Mutational analysis of a minibinder against heavy metal-binding protein HIP

The target is heavy metal-binding protein HIP from Ostreidae: MHSDPLQNVVHGNRKVKPCHTKQGGGATGGKVLGDDVDMENIATTDAAGPGFVVYKTFVYDRVETNTGNGYDIKSGKFTAPESGHYVFHTSTTAYDKSYSIIEIVKNNKLVDVALADANDHNDRAAASTMTILSLAKGDTVLVRAGAYYSGYYLETSQYTRMSFSGFKLA

The starting design is an 82-residue minibinder: SELEEIKKKMESNLADDPIDFNELSTEQKKMVVKNVLGGIDDDKILEEFVEKMDKKLDPKKELISKDELIDAMLEAYKEILL

Backbone model:
Amino acid sequence: MHSDPLQNVVHGNRKVKPCHTKQGGGATGGKVLGDDVDMENIATTDAAGPGFVVYKTFVYDRVETNTGNGYDIKSGKFTAPESGHYVFHTSTTAYDKSYSIIEIVKNNKLVDVALADANDHNDRAAASTMTILSLAKGDTVLVRAGAYYSGYYLETSQYTRMSFSGFKLA
Amino acid sequence: SELEEIKKKMESNLADDPIDFNELSTEQKKMVVKNVLGGIDDDKILEEFVEKMDKKLDPKKELISKDELIDAMLEAYKEILL
């Protein structure tokens, strides 16, 4: 027997996403329902090589997803639209005879590195890394070249994608 | 002048964002100098640059600006190569 209107809220037909969640307005964090924060970005041009700028921020200008609009293709920076724990991943391939340290940076401070190193041979070398970061709203995350690089370039092509991805953990 | 030319080269080879230079190892700092200056491969000279730059930079700053880094490197250039 249901005794009051609040207990009569139809939770039994929970095929609709809002059905299984409390609709208590903003106080319940209702934005979590369908307000995922994620990004998937791919660089469309090769990076690094002769004349490369030390600590240059990589720009991943082809946006596959950017839920929450945190990634800015002009600056190459992700700005956290809300506080939370985030996962970030980057993948980089050094072309033949090339190498570079790849850095993930939070608020201009290094938090993770990978090394793509094909320095001594005529074959590519790929590197990737994943990091989990606690971010406050407005914190920035980017991927940059470190000071250790040489050779021809970091490749993005039909064979390999130079990518920068991330999402907020639930 | 030579100083103006090398300063322009440094400015073109270094990104605008501040960096955590004081947290780098000596070997990493030498690589920064090598790639920003270009044309210097002598390890002893690179080490001398790092030593002089460390004396000019504030070791307590978490982030060193582009201008601070270039100024320190340019002063080292004057003392070591001129």
């Amino acid at each position: 027997m249901h005794s009051d209107p609040l207990q009569n809220v139809v939770h039994g037909n929970r095929k609709v996403k809002p059905c299984h969640t409390k609709q208590g307005g903003g106080a319940t964090g209702g934005k979590v329902l369908g307000d995922d924060v994620d990004m998937e970005n791919i660089a469309t041009t090769d990076a690094a090589g002769p004349g490369f700028v030390v600590y240059k921020t990589f720009v991943y200008d082809r946006v596959e997803t950017n839920t929450g609009n945190g990634y800015d293709i002009k600056s190459g920076k992700f700005t956290a639209p809300e506080s939370g724990h985030y996962v970030f991943h980057t993948s980089t391939t050094a072309y033949d005879k090339s190498y570079s340290i790849i850095e993930i940076v939070k608020n201009n401070k290094l938090v993770d590195v990978a090394l793509a190193d094909a320095n001594d041979h005529n074959d590519r070398a790929a590197a990737s890394t994943m990091t989990i970061l606690s971010l406050a709203k407005g914190d920035t995350v980017l991927v940059r070249a470190g000071a250790y690089y040489s050779g021809y370039y970091l490749e993005t092509s039909q064979y390999t994608r130079m990518s920068f991805s991330g999402f907020k953990l639930a | 002048s030579e100083l103006e030319e090398i300063k322009k080269k440094m400015e073109s080879n270094l990104a605008d964002d501040p960096i955590d230079f004081n947290e780098l190892s000596t070997e990493q700092k030498k690589m920064v100098v090598k790639n920003v200056l270009g044309g210097i491969d002598d390890d002893k000279i690179l080490e001398e640059f790092v030593e002089k730059m460390d004396k000019k930079l504030d070791p307590k700053k978490e982030l060193i600006s582009k201008d601070e880094l270039i100024d320190a490197m340019l002063e080292a250039y004057k003392e070591i190569l001129l």

Nothing here was tested in an assay, and all structures and effects on binding are model predictions.

N13W, in the binder's first helix, scores far below the starting design, which remains the parent. N13 forms a backbone-to-backbone hydrogen bond with target V54, whereas the variant cannot be placed reliably on the target. Tryptophan has the same backbone groups, so its bulky ring probably obstructs the close approach this bond needs.

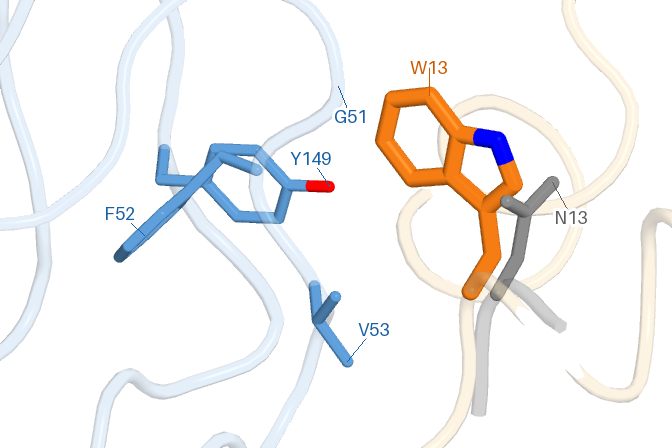
N13W is shown with the old side chain in gray, the new one in orange, and target G51, F52, V53 and Y149 in blue. These views use one predicted model apiece and draw its polar contacts as dashes; a bond that most other predictions lack is treated as absent in the text.

I19P scores about level with the parent and is not kept. In the loop after helix 1, I19 rests against target Y55, and proline reaches both Y55 and target R144. However, binder D17 loses its salt bridge to target K77, P18 its contact with target N108, and D20 its hydrogen bond to the target L110 backbone. The gain and losses may offset each other.

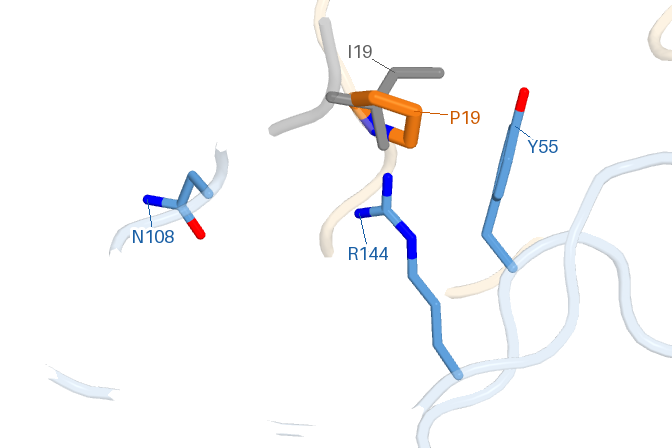
I19P is shown with target Y55, N108 and R144.

With E62I, the modelled interface deteriorates, and the parent stays. The loop residue E62 only grazes target K109, yet the variant has no dependable binding position. An acidic side chain near this lysine may supply an attraction that isoleucine cannot.

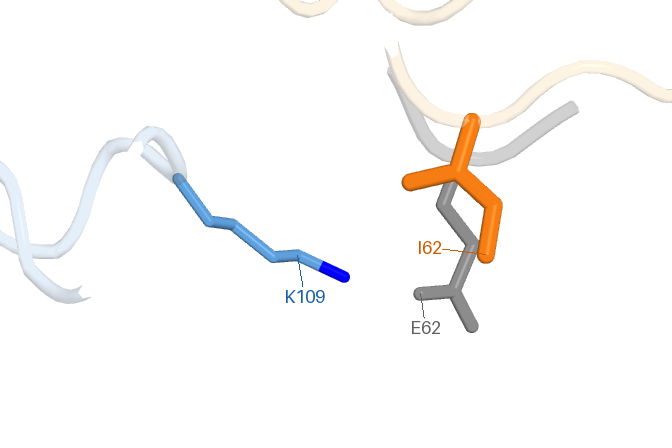
E62I is shown beside target K109.

A15G improves the modelled interface and becomes the parent. Glycine gives up alanine's packing against target Y55 but keeps the backbone hydrogen bond to target V54. Along the same binder loop, D17 gains a hydrogen bond to target T57, while P18 eases away from target N108. Glycine's flexibility may let the loop settle more favorably.

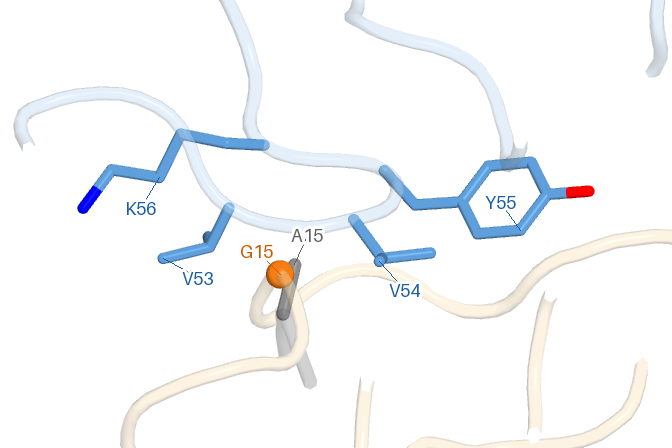
A15G is shown with target V53, V54, Y55 and K56.

D20E+M31L scores above the parent, and both mutations are carried forward. The longer E20 keeps the hydrogen bond to the target L110 backbone and trades a salt bridge with target R144 for packing against target K109. In helix 2, L31 lies against target A147 and Y148, as methionine did. The contacts change at position 20, but neither mutation is tested alone.

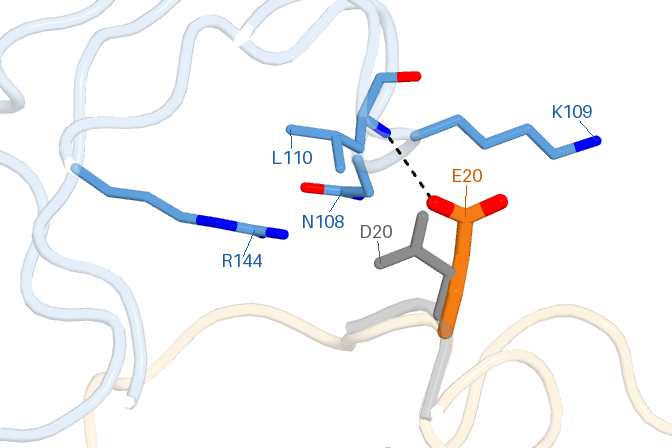
D20E is shown with target N108, K109, L110 and R144.

Q28T leaves the modelled interface essentially unchanged and is not adopted. Q28, in helix 2, has no lasting contact with the target, and threonine only brushes target Y55 and A147, apparently too lightly to matter.

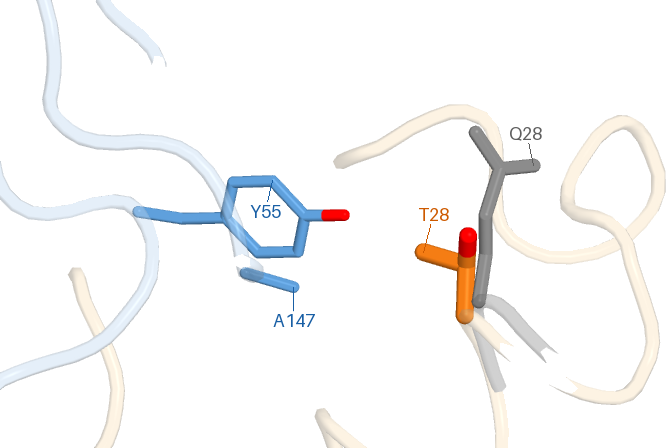
Q28T is shown near target Y55 and A147.

K44S scores on a par with the parent, which is retained. Neither side chain at this helix 3 position engages the target consistently, which probably explains why removing the charge has little effect.

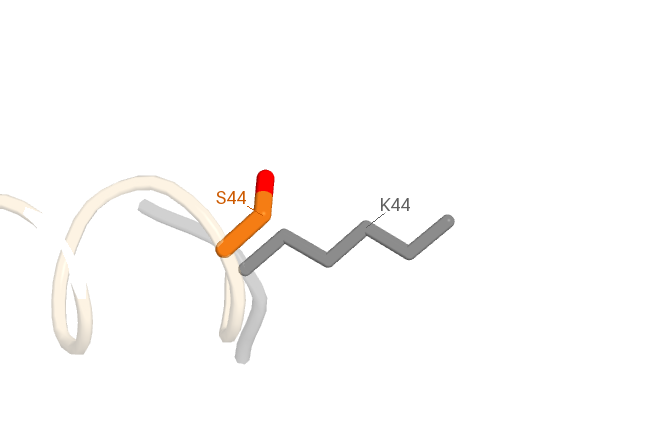
K44S is shown with no target residue close enough to draw.

The modelled interface deteriorates sharply with S12D+D17N+P18M, and the variant is dropped. No reliable complex is predicted. In the parent, S12 skims target V53 and P18 skims target N108 and R144, while D17 bonds to target T57 and K77. Neutral asparagine cannot keep the salt bridge to K77, a plausible cause, although losing proline's rigidity or adding a charge at position 12 may also contribute.

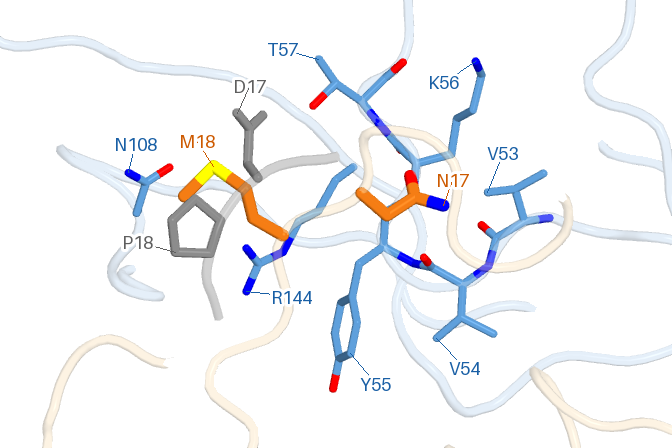
D17N and P18M are laid onto the earlier design's pose, with target V53, V54, Y55, K56, T57, N108 and R144.

L31H scores below the parent and is set aside. Histidine sits against target A147 and Y148 just as leucine does, so the contacts do not explain the decline. A methyl group and an aromatic ring may simply favor a less polar partner.

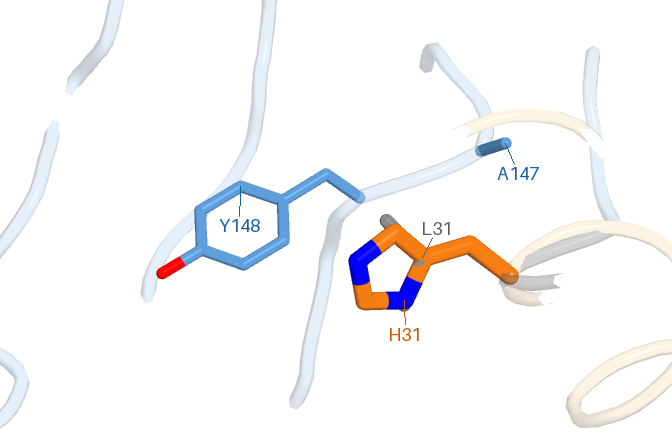
L31H is shown with target A147 and Y148.

D17S+I19E+L31V falls far below the parent and is discarded. The model finds no convincing placement for it. Serine removes the charge that pairs with target K77, glutamate puts a charge where isoleucine meets target Y55, and valine shortens the side chain facing target A147 and Y148. Any of these could contribute.

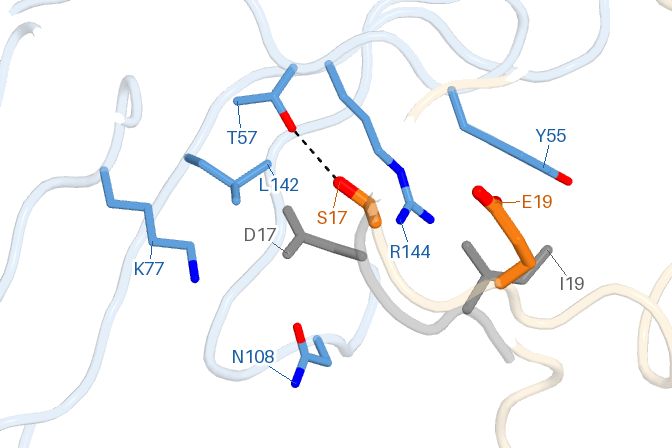
D17S and I19E are shown with target Y55, T57, K77, N108, L142 and R144.

With E20W, the modelled interface deteriorates greatly, so E20 stays. Tryptophan still lies against target K109, but the hydrogen bond to the target L110 backbone disappears, as does the parent's salt bridge between binder E62 and target K109. Packing alone seems a poor substitute for these polar interactions.

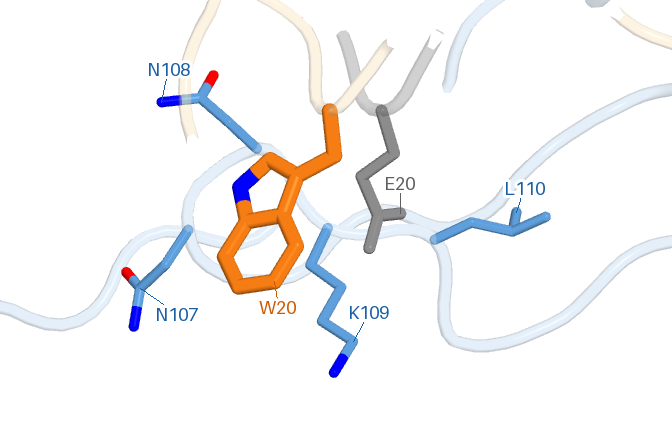
E20W is shown with target N107, N108, K109 and L110.

I19K+E20D scores far below the parent and is not kept. The contacts offer no clear reason. K19 still meets target Y55, D20 holds target K109 and L110 and regains the salt bridge to target R144, and binder V32 gains packing against target V54. Because earlier parents tolerate D20, suspicion falls on the lysine, whose charge may be unwelcome near R144, but its effect is not isolated.

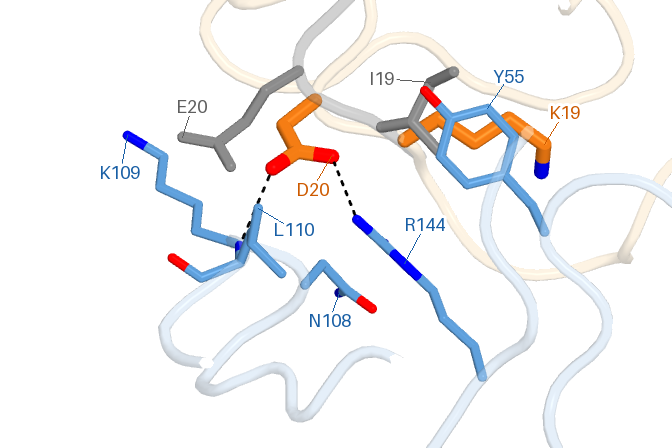
I19K and E20D are shown with target Y55, N108, K109, L110 and R144.

Q28T+L31M+L69I improves the modelled interface and replaces the parent. Where Q28 made no lasting contact, T28 both packs against target Y148 and hydrogen-bonds to it. The restored M31 covers target A147 and Y148 as leucine did, and position 69, in helix 4, has no steady partner on the target before or after. Q28T alone was neutral, so its new bond may depend on the accompanying mutations, perhaps the nearby methionine.

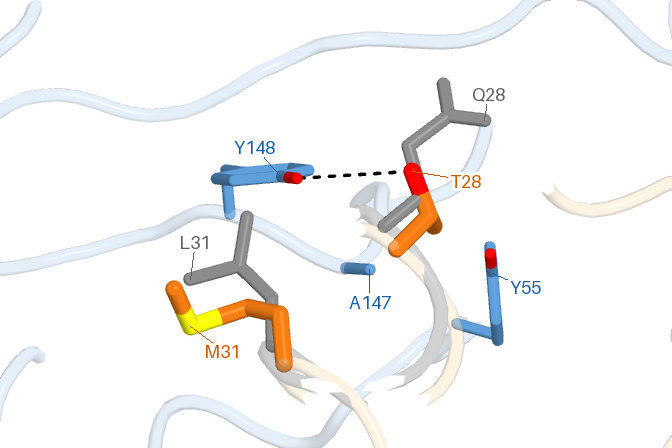
Q28T and L31M are shown with target Y55, A147 and Y148.

P18S+N35L+V36K scores far below the parent and is rejected. Its position on the target is unresolved. In the parent's helix 2, N35 hydrogen-bonds to the target A147 backbone and leans on target Y149, while V36 contacts target V54. Leucine's side chain cannot make that bond, and lysine brings a charge to a nonpolar contact. Serine may also loosen the loop where P18 grazes target N108 and R144. These effects cannot be separated.

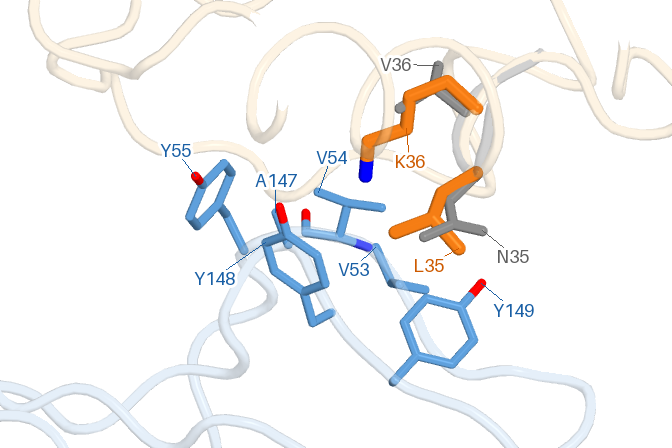
N35L and V36K are laid onto the earlier design's pose, with target V53, V54, Y55, A147, Y148 and Y149.

Under T28E+V32P, the modelled interface deteriorates, and the parent stands. E28 loses threonine's hydrogen bond and packing with target Y148. P32 presses on target Y55 and A147, which the parent's V32 touches only lightly, but proline tends to distort a helix. Either the lost contact or helical strain could account for the result.

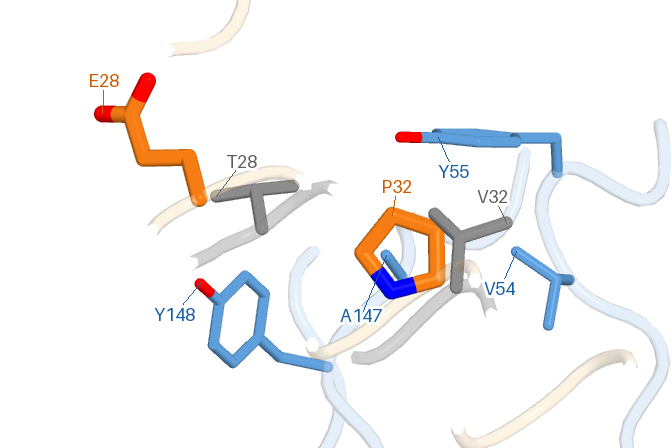
T28E and V32P are shown with target V54, Y55, A147 and Y148.

The best design is the Q28T+L31M+L69I variant, which differs from the start by A15G+D20E+Q28T+L69I, since position 31 has returned to methionine. It scores far above the starting design, and its interface is predicted with confidence.

Its sequence is: SELEEIKKKMESNLGDDPIEFNELSTETKKMVVKNVLGGIDDDKILEEFVEKMDKKLDPKKELISKDEIIDAMLEAYKEILL

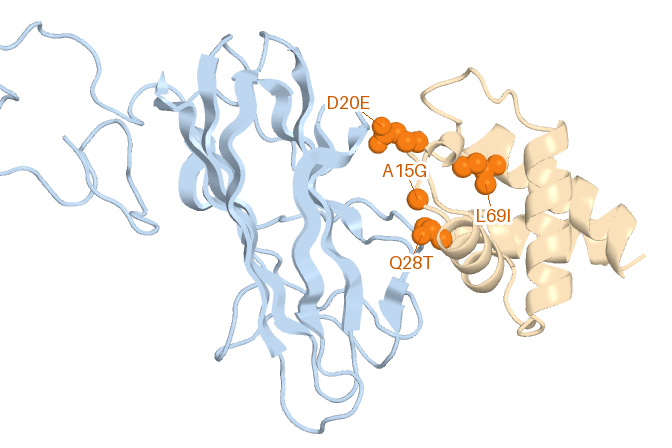
The final complex is shown with the target in pale blue, the binder in pale orange, and side chains that differ from the start as orange spheres.

The predictions favor a binder whose backbone pairs with target V54 at positions 13 and 15, with glycine preferred to alanine at 15. Nonpolar side chains supply the packing: L14 and V36 on target V54, I19 on target Y55, and methionine or leucine at 31 on target A147 and Y148. Acidic residues suit the target's lysine-bearing regions, with D17 at target T57 and K77, E20 at target K109 and the L110 backbone, and E62 at target K109, while the neighboring binder L63 rests on target N108. On helix 2, compact polar side chains add hydrogen bonds, from T28 to target Y148 and from N35 to the target A147 backbone.

The predictions disfavor tryptophan at binder position 13 or 20, histidine at 31 and isoleucine at 62. On the weaker evidence of combined mutations, they also argue against neutralizing D17, placing a charge at 19, 28 or 36, making 35 nonpolar, or putting proline at 32.